# Minibinder variants against a MerR family transcriptional regulator

The target is a MerR family transcriptional regulator from Betaproteobacteria.

Target sequence: MNLQSTTAVWLNGDGVCQIEYLAEISGLSLDEIEDLIDNEVINPVDPAQSPRMFALEGVATAQMARRLRDDFLLDRHGLALALTLMRRVTQLESELQALRARAGRV

Starting binder sequence: SKLEEVKEAVKKVKEKVKREAPEEPLIKMNDVMLEILDEAEKFDSEEEKDVIANIVMFVLKQNFGEFLN

This is the structural model for those sequences.
Amino acid sequence: MNLQSTTAVWLNGDGVCQIEYLAEISGLSLDEIEDLIDNEVINPVDPAQSPRMFALEGVATAQMARRLRDDFLLDRHGLALALTLMRRVTQLESELQALRARAGRV
Amino acid sequence: SKLEEVKEAVKKVKEKVKREAPEEPLIKMNDVMLEILDEAEKFDSEEEKDVIANIVMFVLKQNFGEFLN
């Protein structure tokens, strides 16, 4: 079975998908994905939009969550906390690189 | 405990960052790690606390390895 064909159908030109596809391709349950959303580890593109849509970085985050859960045998609470750490650190790494790039151009 | 050891290491790195490379995102990274460790202290399971501590230590080494001594 080739899930890439399903991905192409659900992703538009902006590379977004619904929660059901996110669960399918990541291997997480809908409950686990809802936990990640509740903890702001994965965020919909537009929280006011119905149905909620998720970007490709959300897919990558969900796949990493699956791997962390399996590799470290975390329960749902511990998984959410670990992923919060990773996401916030990654965001700050991007901000640091952007800051240094501006300073280097001056 | 592992959690306390990691928390102490993060605090030491934060003080070195403030002194030697006080870029705001670096300081905030240390604050995030401390927040995560504080939340982990509330877990009932010592095993789960140790896993979180190990993950935080991994992040600390990866981003601040030169500040660890």
């Amino acid at each position: 079975m080739n899930l890439q064909s399903t991905t192409a159908v659900w992703l538009n030109g902006d590379g977004v998908c619904q929660i059901e596809y996110l669960a399918e391709i990541s291997g997480l349950s809908l409950d686990e994905i809802e936990d990640l959303i509740d903890n702001e580890v994965i965020n919909p593109v537009d929280p006011a939009q119905s149905p909620r849509m998720f970007a490709l970085e959300g897919v990558a985050t969900a796949q990493m969550a699956r791997r962390l859960r399996d590799d470290f045998l975390l329960d749902r609470h511990g998984l959410a906390l670990a992923l919060t750490l990773m996401r916030r650190v990654t965001q700050l790494e991007s901000e640091l690189q952007a800051l240094r790039a501006r300073a280097g151009r001056v | 405990s592992k959690l306390e050891e990691v928390k102490e290491a993060v605090k030491k790195v934060k003080e070195k960052v403030k002194r030697e490379a006080p870029e705001e995102p670096l300081i905030k990274m240390n604050d995030v790690m401390l927040e995560i460790l504080d939340e982990a202290e509330k877990f009932d399971s010592e095993e789960e606390k140790d896993v979180i501590a190990n993950i935080v230590m991994f992040v600390l080494k990866q981003n601040f390895g030169e500040f660890l001594n």

All structures and binding outcomes described here are computed predictions, not measurements.

## Contacts from binder helices 2 and 3

Q: The binder's Leu26, in helix 2, rests against the target's Leu96. What does swapping Leu26 to Gly do?

A: Predicted binding is greatly reduced, and the starting design remains the running best. The variant has no reliable modelled pose. Glycine probably costs both a hydrophobic contact and some helix stability.

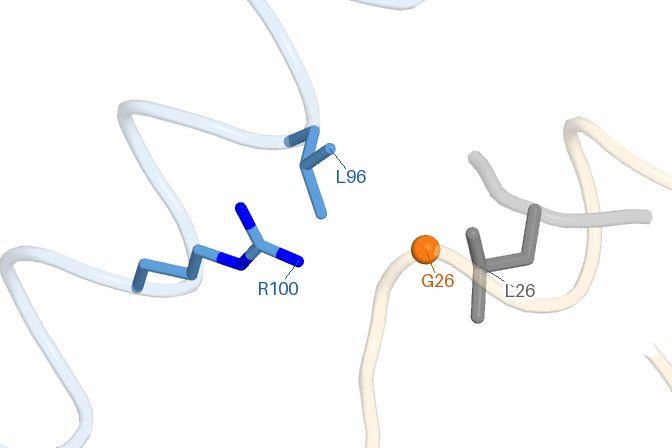
Leu26 to Gly, with the old side chain in gray, the new residue in orange and the target's Leu96 and Arg100 in blue. The close-ups each come from a single predicted structure, whose polar contacts are dashed; the description keeps to bonds found in a majority of the models.

Q: In binder helix 3, Glu48 hydrogen bonds to the backbone of the target's Gly78 and lies near the similarly charged Asp75. How does Glu48 to Tyr fare?

A: It ranks lower and is set aside. The calculation cannot place this binder with confidence, but the bulky ring may be hard to fit into these surroundings.

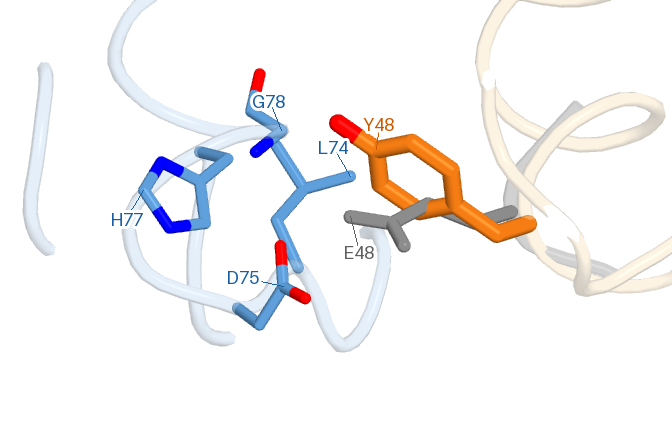
Glu48 to Tyr beside the target's Leu74, Asp75, His77 and Gly78.

Q: The binder's Ile36, in helix 2, touches the target's Leu81, Thr84 and Leu85. What follows from Ile36 to Lys?

A: The swap is disfavored and is not kept. No dependable pose emerges, plausibly because a charged amine is costly to bury in a largely hydrophobic patch.

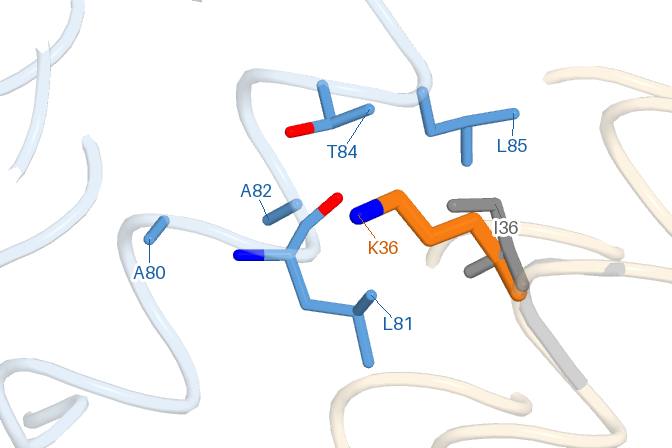
Ile36 to Lys, laid onto the earlier design's pose, near the target's Leu81, Thr84 and Leu85.

Q: Val51, in binder helix 3, sits against the target's Phe72 and Leu74. Where does Val51 to Ala rank?

A: It ranks higher and becomes the running best. Ala51 keeps only the Phe72 contact. Elsewhere, the binder's Glu48 now presses against the target's Asp75 and Gly78, and its Ile52 reaches Leu81, while its Val56 leaves Leu85. The smaller side chain may let this end of the helix settle closer to the target.

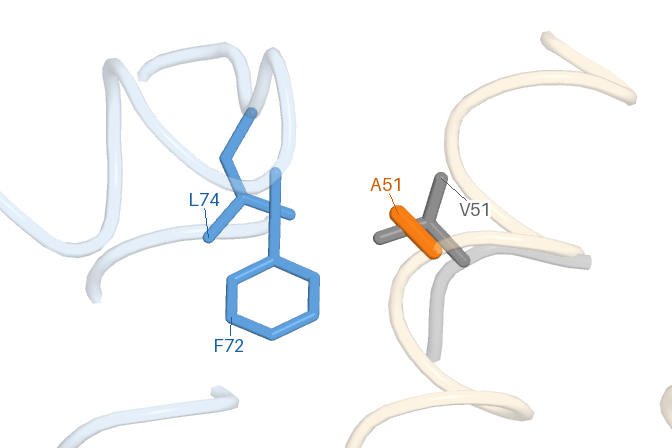
Val51 to Ala with the target's Phe72 and Leu74.

## The helix 2 face

Q: Pro25, at the start of binder helix 2, meets the target's Glu95, Leu96 and Leu99. With Ala51 carried forward, what is the effect of Pro25 to Arg?

A: The variant ranks far lower and is dropped. Arginine could in principle pair with Glu95, but no trustworthy pose is found. Proline's compact ring probably suits both the start of the helix and the leucine-rich surface opposite.

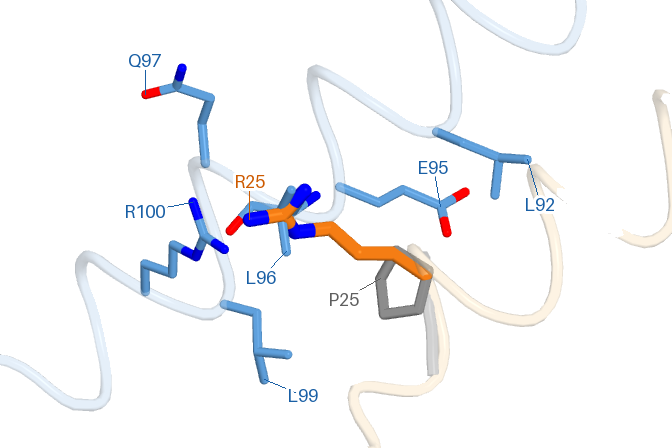
Pro25 to Arg, overlaid on the earlier pose, with the target's Leu92, Glu95, Leu96 and Leu99.

Q: What about Pro25 to Asp, at the same binder position facing the target's Glu95, Leu96 and Leu99?

A: Predicted binding is again sharply reduced, so proline stays. The binder's placement is uncertain. Since both charges fare badly, losing proline's shape and nonpolar surface is a likelier cause than repulsion from Glu95 alone.

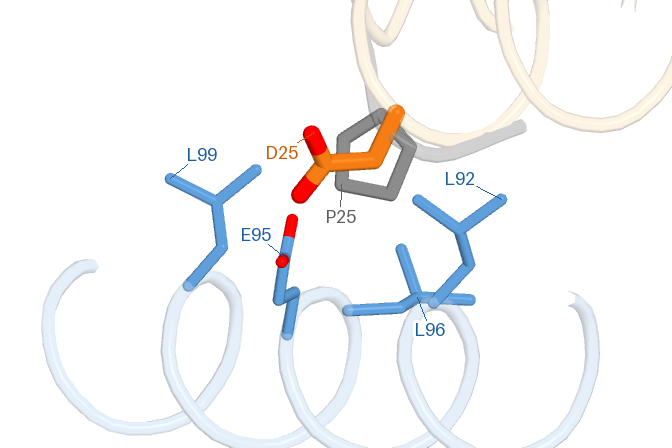
Pro25 to Asp, overlaid on the earlier pose, facing the target's Leu92, Glu95, Leu96 and Leu99.

Q: In the running best, the binder's Ile36 contacts the target's Leu81 and Leu85. Does Ile36 to Val matter?

A: Predicted binding is essentially unchanged, and Ile36 is retained. Valine reaches the same leucines. Together with the lysine round, this suggests that nonpolar character matters more here than exact size.

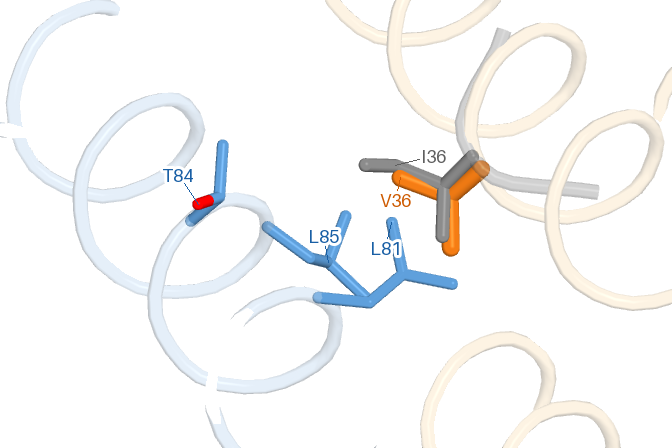
Ile36 to Val against the target's Leu81, Thr84 and Leu85.

## Around the target's loop

Q: The binder's Glu48 now lies against the target's Asp75 and Gly78 and hydrogen bonds to their backbones. What happens with Glu48 to Asp?

A: It ranks about level, leaving the running best in place. The shorter side chain loses the packing and hydrogen bonds while staying near Asp75's negative charge, so those lost contacts seem to contribute little.

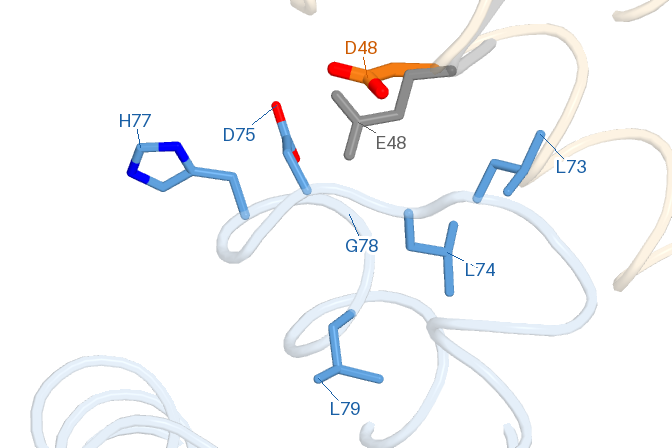
Glu48 to Asp near the target's Leu73, Leu74, Asp75, His77 and Gly78.

Q: Phe43, in a binder loop, leans on the target's His77, Gly78 and Leu81. How does the calculation treat Phe43 to Thr?

A: It favors the swap, and Thr43 joins Ala51 in the running best. Threonine makes no lasting contact with the target. The binder's Glu48 now touches and hydrogen bonds to the target's His77, giving up its bond to the Asp75 backbone, and the binder's Ile36 loses Leu81. Removing the ring may relieve crowding, though the contacts alone do not explain the gain.

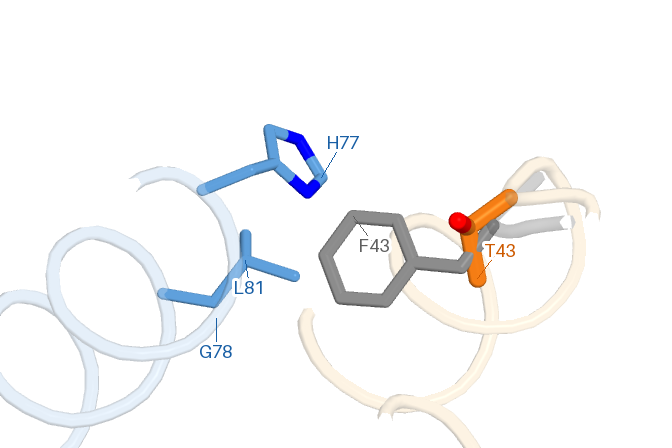
Phe43 to Thr with the target's His77, Gly78 and Leu81.

Q: Asn54, in binder helix 3, touches the target's Phe72 in this design. What comes of Asn54 to Tyr?

A: The swap is strongly disfavored, and Asn54 stays. No reliable complex is modelled. Aromatic rings can stack, but there may be too little room beside Phe72 for another one.

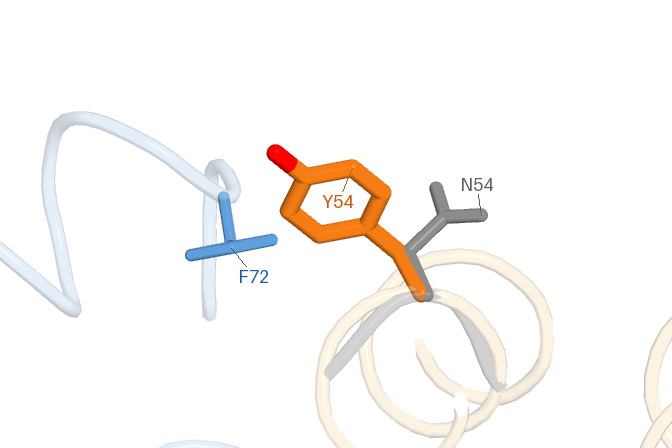
Asn54 to Tyr, placed on the earlier pose, next to the target's Phe72.

## The binder's glutamates

Q: Glu35, in binder helix 2, forms a salt bridge with the target's Arg88. What does reversing the charge, Glu35 to Arg, do?

A: It leaves predicted binding roughly unchanged and is not carried forward. Arg35 has no persistent partner on the target. The bridge seems dispensable, perhaps because water screens the charges.

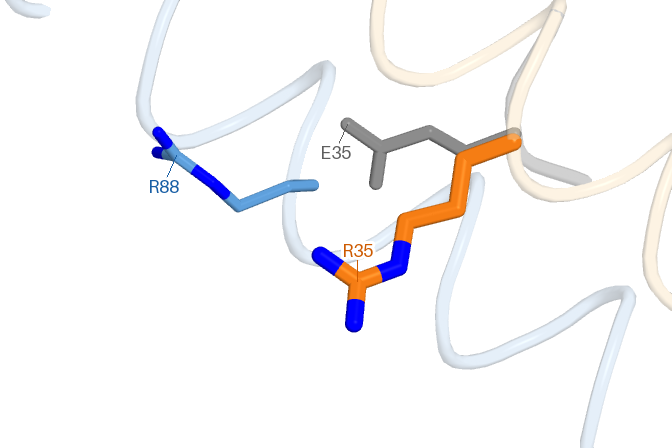
Glu35 to Arg opposite the target's Arg88.

Q: The binder's Glu48, still near the target's Asp75, contacts His77 and Gly78 and hydrogen bonds to His77. How does Glu48 to Tyr fare in this design?

A: This time it ranks about the same, and Glu48 remains. Tyrosine lies against His77 and Gly78 without the hydrogen bond, and the binder's Ile36 regains the target's Leu81. The swap was disfavored before Ala51 and Thr43 were present, so either or both may have made room for the ring.

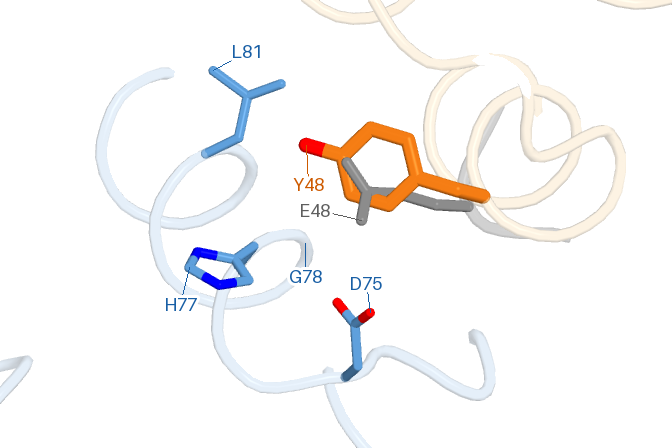
Glu48 to Tyr among the target's Asp75, His77, Gly78 and Leu81.

Q: Glu23, in the binder loop before helix 2, rests on the target's Leu96 and forms a salt bridge with Arg100. What is the result of Glu23 to Asn?

A: Predicted binding is greatly reduced, so Glu23 is kept. Asn23 loses the bridge and only grazes Leu96, although the binder's Ile36 recovers the target's Leu81. Glutamate's charge and reach probably both help, but this swap cannot separate them.

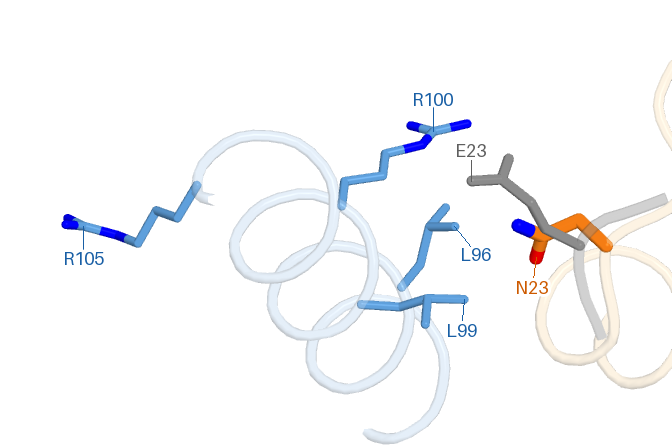
Glu23 to Asn with the target's Leu96, Leu99, Arg100 and Arg105.

## Opposite sides of the interface

Q: The binder's Pro25 now nestles against the target's Leu92, Glu95 and Leu96. Where does Pro25 to Leu rank?

A: It ranks far lower and is discarded. As with arginine and aspartate, the pose is unresolved. Hydrophobicity alone appears insufficient, which points to proline's compact shape or its restraint on the backbone.

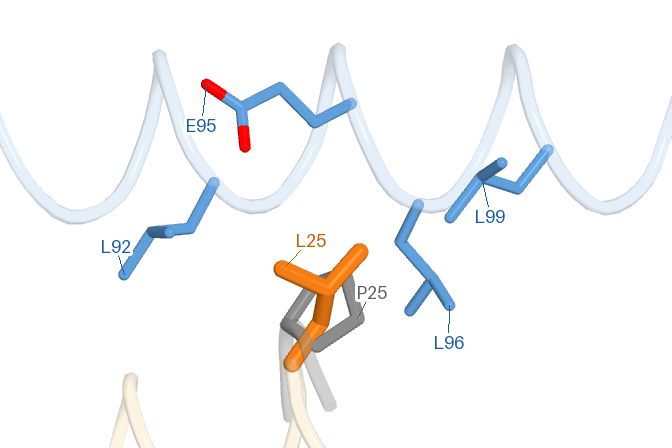
Pro25 to Leu, superimposed on the earlier pose, with the target's Leu92, Glu95, Leu96 and Leu99.

Q: Ile55, in binder helix 3, contacts the target's Phe72 and Leu74. What does Ile55 to Val bring?

A: Predicted binding is improved, and Val55 enters the running best. Valine keeps those contacts and adds the target's Ala82. A shorter side chain gaining a neighbor suggests that the helix sits more snugly.

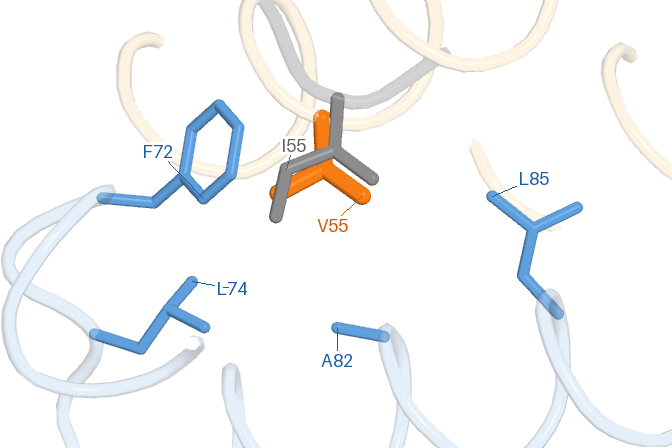
Ile55 to Val amid the target's Phe72, Leu74, Ala82 and Leu85.

Q: The binder's Glu48 touches the target's Asp75, His77 and Gly78, with a hydrogen bond to His77. What happens when Glu48 to Gln removes its charge?

A: Predicted binding is about unchanged, and the running best stands. Gln48 hydrogen bonds to the backbone of the target's Leu73 and Asp75 and lies against Leu74 and Asp75, while the binder's Ile36 again reaches Leu81. Either repulsion from Asp75 is minor, or the gains offset the lost contacts.

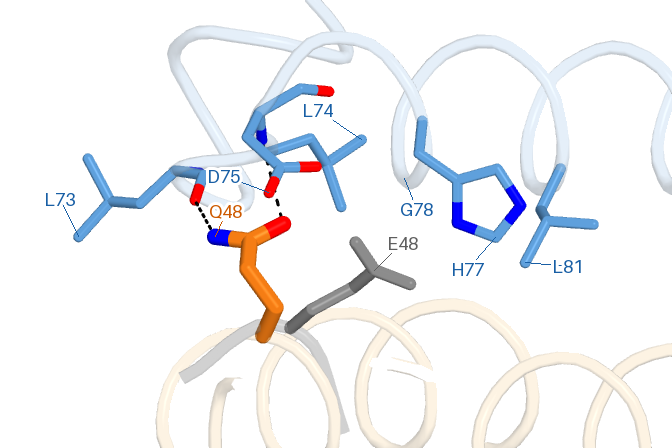
Glu48 to Gln beside the target's Leu73, Leu74, Asp75, His77 and Gly78.

## The whole interface

The best design overall combines Val51 to Ala, Phe43 to Thr and Ile55 to Val. It ranks far higher than the start, and its interface is predicted with confidence.

Final binder sequence: SKLEEVKEAVKKVKEKVKREAPEEPLIKMNDVMLEILDEAEKTDSEEEKDAIANVVMFVLKQNFGEFLN

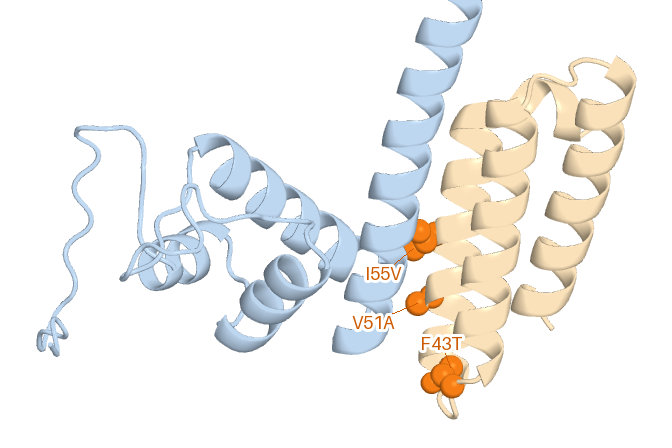
The final complex, with the target in pale blue, the binder in pale orange and the side chains that differ from the start as orange spheres.

The predictions favor a binder anchored around the target's Leu96 by Glu23, Pro25 and Leu26. These supply an acid long enough to reach the target's Arg100, a rigid ring at the start of the helix and a substantial hydrophobic side chain. Binder position 36 does best with a nonpolar residue, isoleucine or valine, against the target's Leu85.

Toward the target's Phe72 and His77, the calculation prefers smaller binder residues: Thr43, Ala51 and Val55. Binder position 35 tolerates charge reversal, and position 48 accepts several side chains, although tyrosine's fit depends on its surroundings.

The swaps to avoid, by these predictions, are Pro25 to Arg, Asp or Leu, Leu26 to Gly, Glu23 to Asn, Ile36 to Lys and Asn54 to Tyr.